Designing a minibinder against a folate pathway pyrophosphokinase

The target is 2-amino-4-hydroxy-6-hydroxymethyldihydropteridine pyrophosphokinase from Rhodobacterales, an enzyme of folate biosynthesis. Its binding site here is made largely of loops, with contributions from several strands and helices. The binder has 69 residues and three helices.

Target sequence: MVLIALGSNQSTGVGGPKETILKAIELVKEKGLVIRKLSQLYVTPAFPLGAGPEYVNAALEVSANLDPVHILGLLHEVEAELGRERSVRWGARTVDLDLLACGALICPDPETQGYWRMLALEEQMKRAPEQLILPHPRLQDRAFVLVPLADIAPDWVHPVLGASVGQMLDALPKEDKDSVRLAE

Starting binder sequence: MTDEEMEELLRAVANAFQRAMRLAPTRGEFEEIRRLIRRLRRAGPNYKFDPHQQRLYRFFIAYLEEAEQ

Folding the sequences together gives this model.
């Protein structure tokens, strides 16, 4: 079980953010990742206020017989391919594909995963790891991840926290959950 | 810097910032943000922002200054 978050707030040659996400899923399939489940599409606000269009977010479950670093490389290839379909002057991304989890794997180890997951908010805003951290250290704190993820994997248990997607989602502030709305 | 170039730069800064603040711990996204905001800081003194752009400019410059401490 491989869990992936998708996000876009940019128009591309294929259309708006929704069409961009759907194209990204097609490209993921072309890379040899087997699509198991796709969430509904959701709309979330941009930050800071007025910085850009709203995001469209989704979650994807794939199966793959590849190590996590290789899977991440394929996701980066999809991002790059969609970037080439539209000329972007300053390197702005057209789609974000983020690896959330590979089954119960903890990368690189529980202590390092815990360090990045437990960073104080001030540090979270200015520091990032130089290596792959699994499960993604922010997933438990992001309604735009957990709401779509609950569509497809409500019973997936975080291997460090021991909490299900449903439990992590229930723990979020109501305001955060309410900001994630179904796309038309 | 032309109006079009500045608008594109502001959008790129905002895009990188949102990506890092939403989900970015694995690819050094903060270094990308800092690089883009430094370009913005270099261009800003010679550019006349509208009120919306000025608010974003001040926000990103404040972020950069705090992040570089």
């Amino acid at each position: 079980m491989v869990l992936i978050a998708l996000g876009s707030n940019q128009s591309t040659g294929v259309g708006g953010p929704k069409e961009t996400i759907l194209k990204a899923i097609e490209l993921v399939k072309e890379k040899g990742l087997v699509i198991r489940k796709l969430s509904q599409l959701y709309v979330t606000p941009a930050f800071p206020l007025g910085a850009g269009p709203e995001y469209v977010n989704a979650a994807l479950e794939v199966s793959a017989n590849l190590d996590p670093v290789h899977i991440l490389g394929l996701l980066h290839e999809v991002e790059a391919e969609l970037g080439r379909e539209r000329s972007v002057r300053w390197g702005a991304r057209t789609v974000d594909l983020d690896l959330l989890a590979c089954g119960a794997l903890i990368c690189p180890d529980p202590e390092t995963q815990g360090y990045w997951r437990m960073l104080a908010l001030e540090e979270q805003m200015k520091r990032a790891p130089e290596q792959l951290i699994l499960p993604h250290p922010r997933l438990q704190d992001r309604a735009f991840v957990l709401v779509p993820l609950a569509d497809i994997a409500p019973d997936w248990v975080h291997p460090v926290l021991g909490a299900s997607v449903g439990q992590m989602l229930d723990a979020l502030p109501k305001e955060d959950k309410d900001s994630v709305r179904l796309a038309e | 810097m032309t109006d079009e170039e500045m608008e594109e730069l502001l959008r790129a800064v905002a895009n990188a910032f949102q990506r890092a603040m939403r989900l970015a711990p694995t690819r050094g996204e903060f270094e990308e943000i800092r690089r883009l905001i430094r370009r913005l800081r270099r261009a800003g003194p010679n550019y006349k922002f509208d009120p919306h752009q000025q608010r974003l400019y001040r926000f990103f410059i404040a972020y950069l200054e705090e992040a570089e401490q």

Every structure and every effect on binding described here comes from computation, with no experiment behind it. Each round mutates the running best, initially the starting binder, and is compared with it.

1. A14->K/Q18->M/R19->H/L23->P sends computed binding sharply down. All lie in binder helix 1, where Q18 hydrogen bonds to the backbone of target F47, R19 pairs with target E79, D96 and D98, and L23 rests against target H136, F144 and V145. The variant has no reliable pose, so its contacts are unknown. Lost polar partners and a helix-distorting proline are plausible causes.

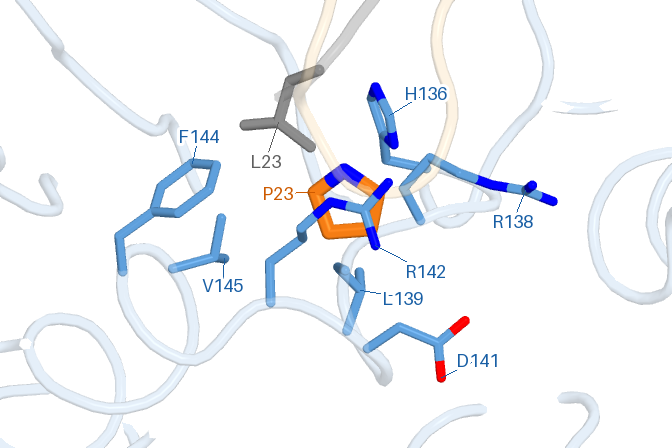
L23->P, laid onto the earlier design's pose near target H136, F144 and V145, with the old side chain gray, the new one orange and target residues blue. The close-ups each come from a single predicted structure, whose polar contacts are dashed; only those that persist from model to model count as bonds in the text.

2. H52->Q leaves computed binding essentially unchanged and is not kept. In binder helix 3, H52 lies against target G50 and hydrogen bonds to its backbone, whereas glutamine only grazes it. This contact apparently contributes little.

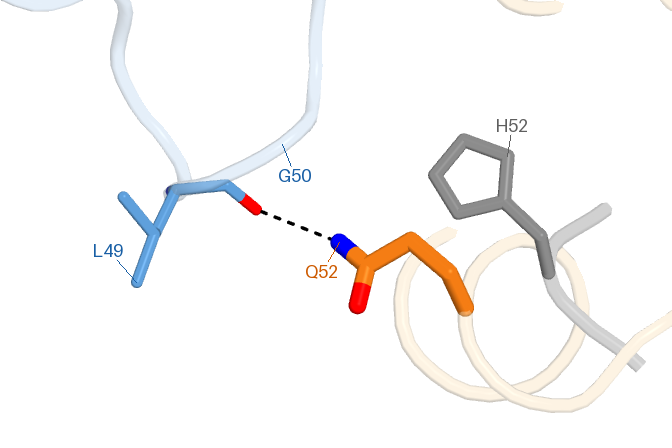
H52->Q beside target L49 and G50.

3. E8->D/L56->Q/Y63->L/E66->K is predicted to destabilize the complex. Beforehand, binder E8 forms a salt bridge with target R89, while in helix 3, L56 touches target A51, Y63 hydrogen bonds to the backbone of target M125, and E66 sits near target E122. Aspartate has less reach and leucine lacks a hydroxyl, but with no dependable pose these remain possible explanations only.

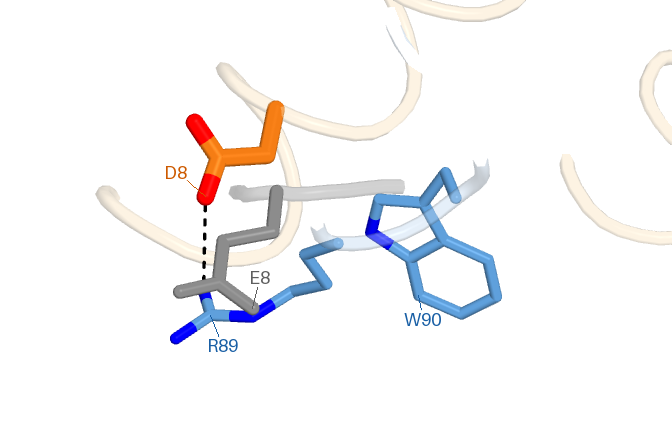
E8->D near target R89 and W90.

4. With L23->M/P25->M, computed binding goes up, and this becomes the running best. At the end of helix 1, binder M23 keeps leucine's contacts with target D98, H136, F144 and V145 and adds a backbone hydrogen bond to H136. In the following loop, binder P25 touches only target H136, while M25 also reaches P129, P137 and R138. Long, flexible side chains probably cover this surface better, although the mutations cannot be credited separately.

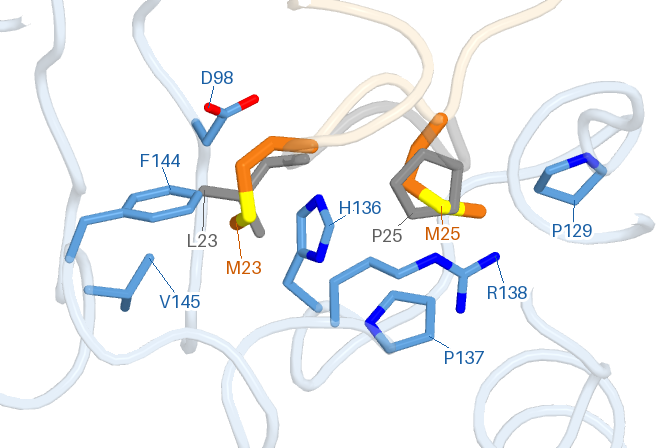
L23->M/P25->M among target D98, P129, H136, P137, R138, F144 and V145.

5. Q18->M lowers computed binding. Methionine still fits against target A46, F47 and Y55, but cannot make glutamine's hydrogen bond to the F47 backbone. Nearby, binder R19 loses its salt bridge to target D98. The inference is that position 18 needs a polar group as well as a fit in shape.

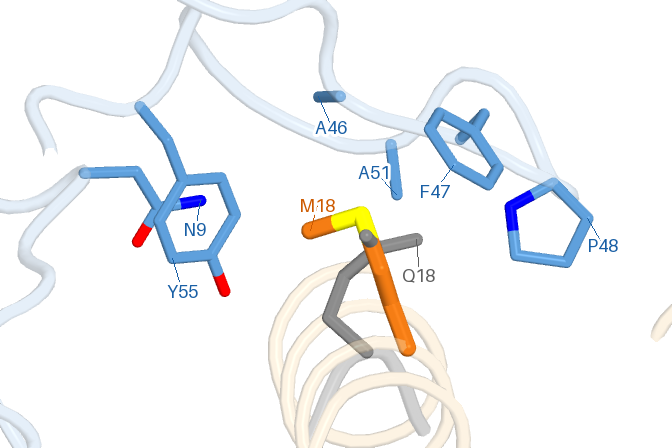
Q18->M beside target A46, F47 and Y55.

6. R19->I/R22->L is predicted to destabilize the complex severely. Binder I19 still touches target R93 and D96, but the salt bridges to D96 and D98 are gone. Binder L22 lies against target F47 and F144, without arginine's hydrogen bonds to T44 and N57 or its contact with Y55. Nonpolar side chains seem a poor match for these acidic and polar strand residues.

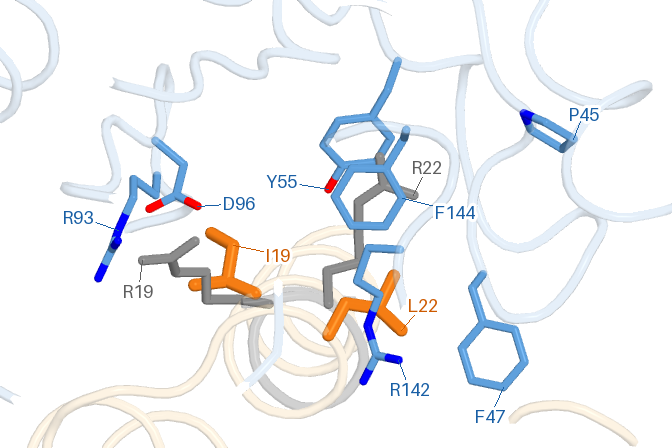
R19->I/R22->L near target F47, Y55, R93, D96 and F144.

7. Computed binding falls steeply with A12->R/M23->L/E29->D/F30->I. The mutated residues keep their main partners: binder R12 meets target W90, L23 retains the contacts of M23, D29 pairs with target R93, and I30 lies along target M125 through A128. Elsewhere, binder R19 loses its salt bridge to target D96, and binder M1 and E5 lose packing on target W90 and R89. These shifts do not clearly explain so large a drop.

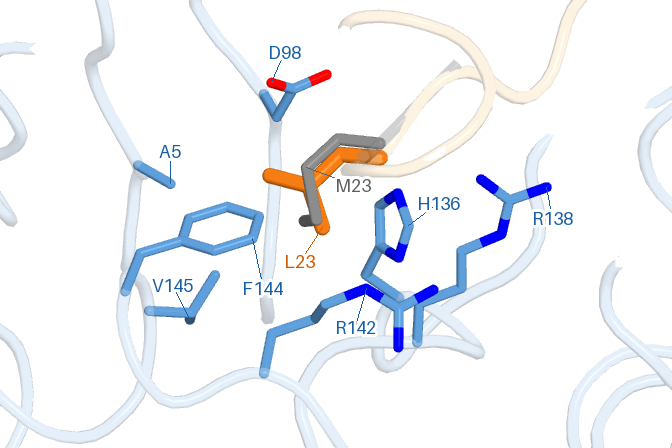
M23->L among target D98, H136, R142, F144 and V145.

8. E8->Q/F17->M/Q18->L/Y63->N brings a large decline in computed binding, and no trustworthy pose emerges. The mutations remove the charge that pairs binder E8 with target R89, the rings of binder F17 and Y63 that contact target M125, and the amide that links binder Q18 to target F47. That last loss echoes round 5, though any of them may contribute.

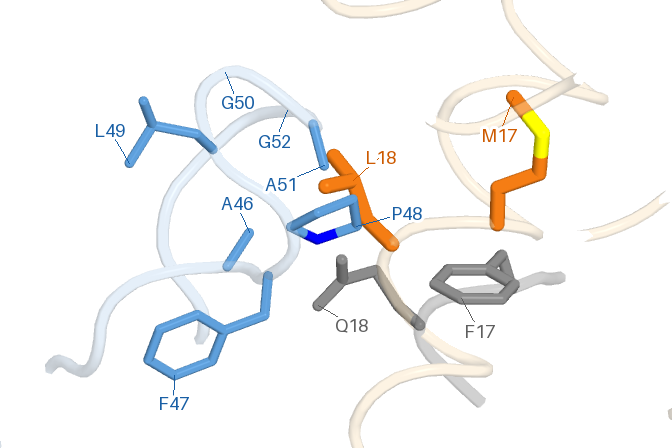
Q18->L/F17->M, laid onto the earlier design's pose along the target loop from A46 to G52.

9. E29->Y is predicted to make the complex less stable. In binder helix 2, glutamate forms a salt bridge with target R93, despite lying near the like-charged D98. Tyrosine touches R93 and hydrogen bonds to target D96 and D98, while binder R19 loses its salt bridge to D98. The ring may compete with R19, and its new hydrogen bonds apparently do not repay the lost charge pairs.

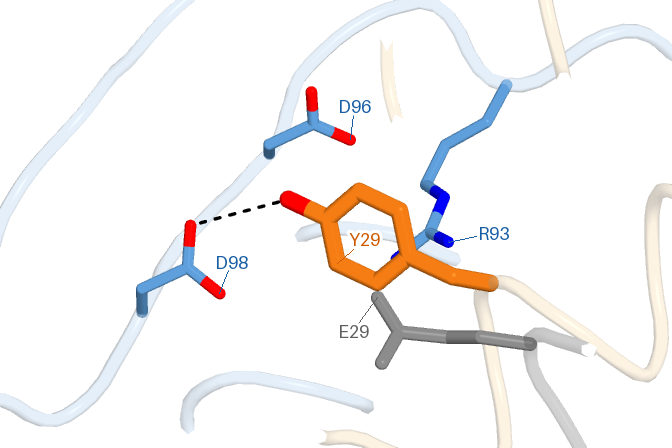
E29->Y beside target R93, D96 and D98.

10. Under L9->D/F17->Y/R19->W/R22->Y, computed binding drops heavily. A charge replaces binder L9, which rests on target W90, and a hydroxyl is added to binder F17, which touches target M125. Bulky rings replace the arginines that reach target D96, D98, T44 and N57. The pose is too uncertain to read, but the result is consistent with round 6.

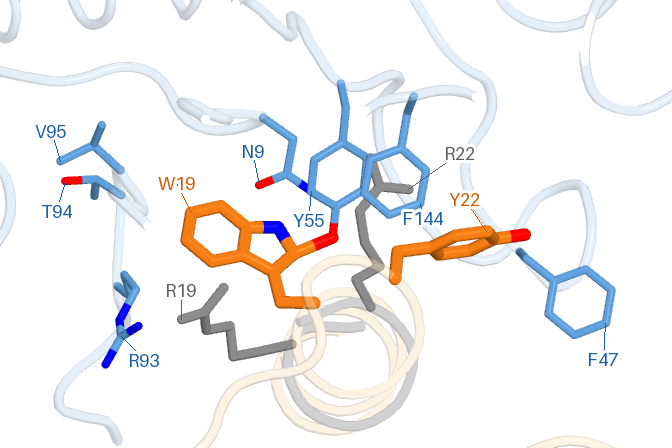
R19->W/R22->Y near target F47, Y55, R93 and F144.

11. Q18->N is predicted to stabilize the complex and becomes the running best. Asparagine keeps the contacts with target A46, F47 and Y55, including the hydrogen bond to the F47 backbone. Binder A14 now touches target A51, and binder N15 settles against target A92 and R93, although binder R22 loses its hydrogen bond to target N57. Read with round 5, this suggests that the amide matters and that a shorter one seats helix 1 better.

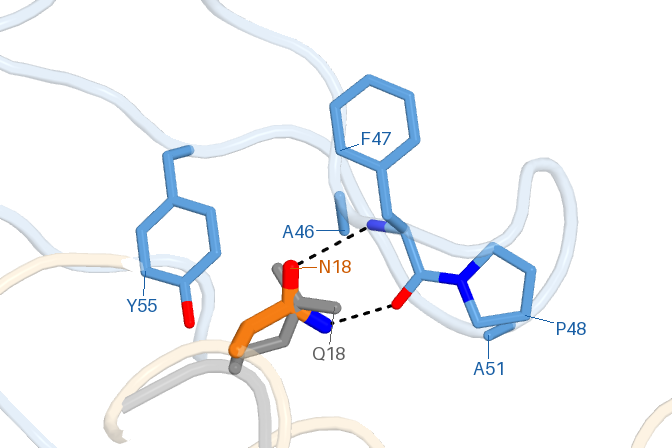
Q18->N beside target A46, F47 and Y55.

12. With H52->Y, computed binding goes down. Tyrosine keeps histidine's contacts with target G50 and adds a hydrogen bond to the backbone of target A51, so the contacts do not explain the loss. As in round 2, hydrogen bonding at this position is a poor guide to the outcome.

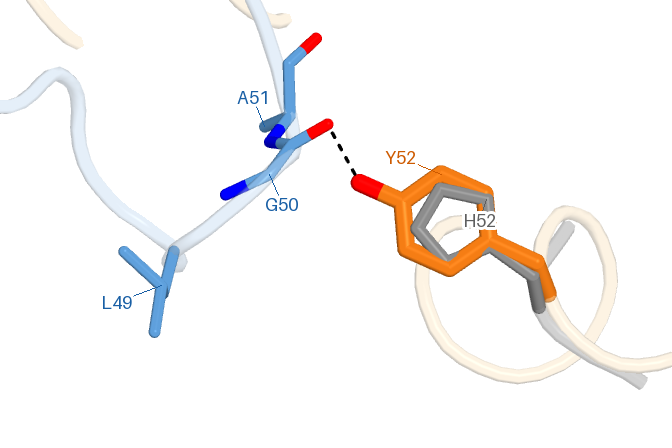
H52->Y beside target L49, G50 and A51.

13. A20->V/M21->Y/A24->G/F59->H raises computed binding and is adopted as the running best. Binder V20 presses on target M125, which alanine hardly reaches, and Y21 extends methionine's contact with M125 to target F47 and L121. The backbone at binder positions 20, 21, 22 and 24, the last previously without a steady contact, now hydrogen bonds to target R138. In helix 3, binder H59 adds target F47 to the existing P48 contact. Fuller nonpolar packing and a flexible glycine at the helix end may both help, but neither is tested alone.

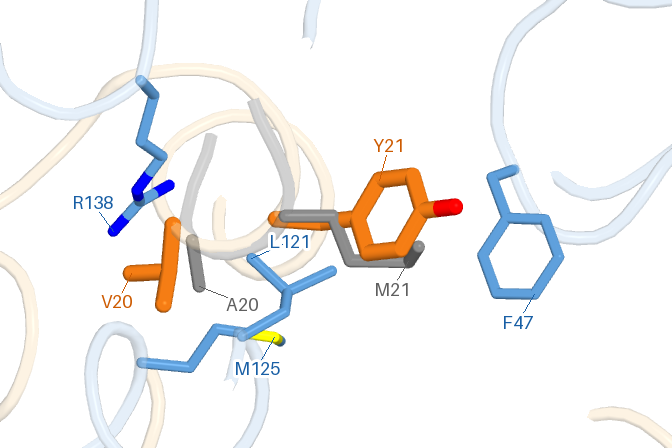
M21->Y/A20->V among target F47, L121, M125 and R138.

14. R22->F/G24->Q is predicted to destabilize the complex greatly. Binder F22 lies against target F47, R142 and F144 but loses arginine's hydrogen bonds to T44, P45 and N57. Binder Q24 exchanges the backbone link to target R138 for links to I133 and H136, and binder R19 loses its salt bridges to target D96 and D98. Packing again seems unable to replace the polar network, though either mutation could be responsible.

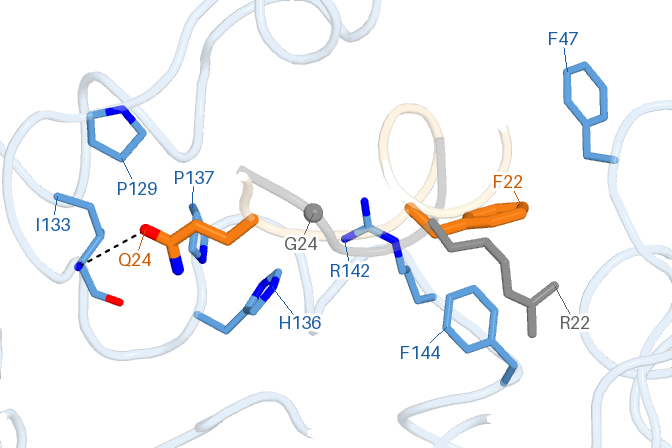
R22->F/G24->Q near target F47, I133, H136, R142 and F144.

15. L36->R makes no appreciable difference to computed binding, and the running best stays. In binder helix 2, arginine lies against target W90 as leucine does, and adds hydrogen bonds to the backbone of W90 and G91. Binder N15 meanwhile loses its hydrogen bond to target N9. The changes may cancel, or the new bonds may simply be worth little.

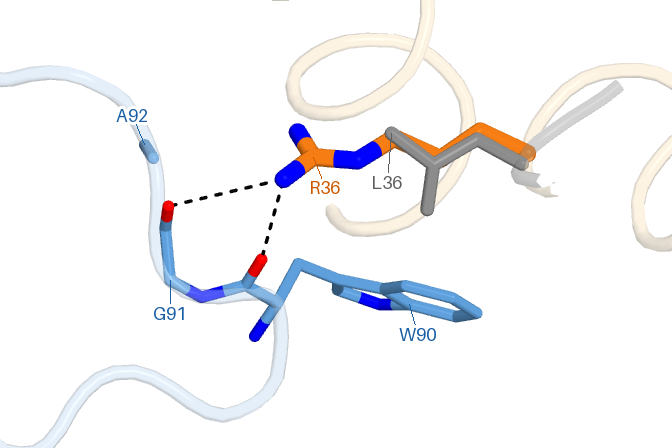
L36->R beside target W90, G91 and A92.

16. Computed binding goes far down with L9->I/N15->L/F17->K/F60->L. Binder I9 keeps the contact with target W90, and position 60 hardly meets the target before or after. Binder L15, however, loses asparagine's hydrogen bonds to target N9 and the R93 backbone, and K17 keeps target M125 but loses F47. Binder V20 and Y21 also lose their backbone links to target R138. The missing amide and a charge on a nonpolar patch are likely causes.

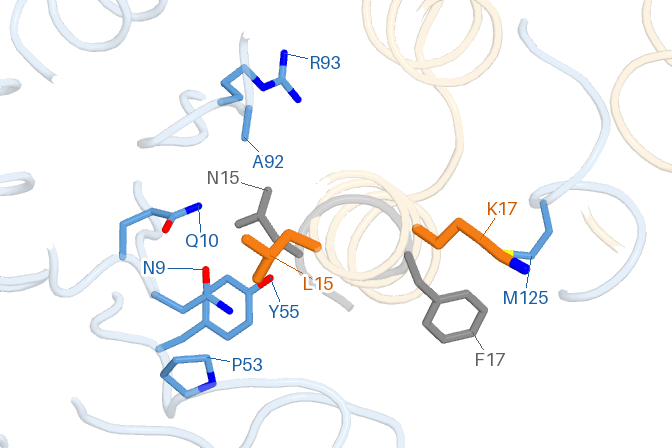
N15->L/F17->K near target N9, Q10, A92, R93 and M125.

The best design overall comes from round 13 and carries the mutations of rounds 4, 11 and 13. Its computed binding is far above that of the starting binder, and its interface is predicted with confidence.

Final binder sequence: MTDEEMEELLRAVANAFNRVYRMGMTRGEFEEIRRLIRRLRRAGPNYKFDPHQQRLYRHFIAYLEEAEQ

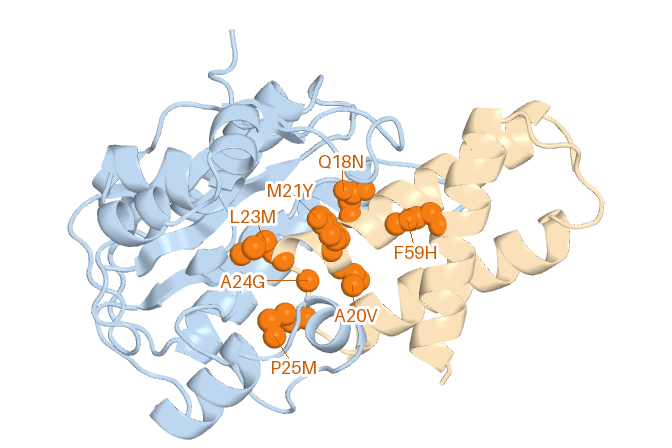
The whole final complex, with the target pale blue, the binder pale orange and side chains that differ from the start as orange spheres.

The predictions favor an interface carried by binder helix 1 and the loop after it. The clearest preference is at binder position 18, for a short amide that hydrogen bonds to the backbone of target F47. They also favor binder R19 facing target D96 and D98, R22 reaching target T44 and N57, and N15 meeting target N9 and R93, although these are only ever replaced alongside other mutations. In helix 2, binder position 29 does better with glutamate facing target R93 than with tyrosine.

Around this polar core, the favored design covers target F47, L121 and M125 with binder F17, V20 and Y21. It places binder M23 and M25 around target H136, and G24 where the backbone meets target R138. These preferences, too, rest on combined mutations.

The predictions argue against trading the core's amides and arginines for nonpolar or aromatic side chains, and against tyrosine at binder position 52. Extra hydrogen bonds to the target loops at G50 and W90 bring no computed gain in the variants tried.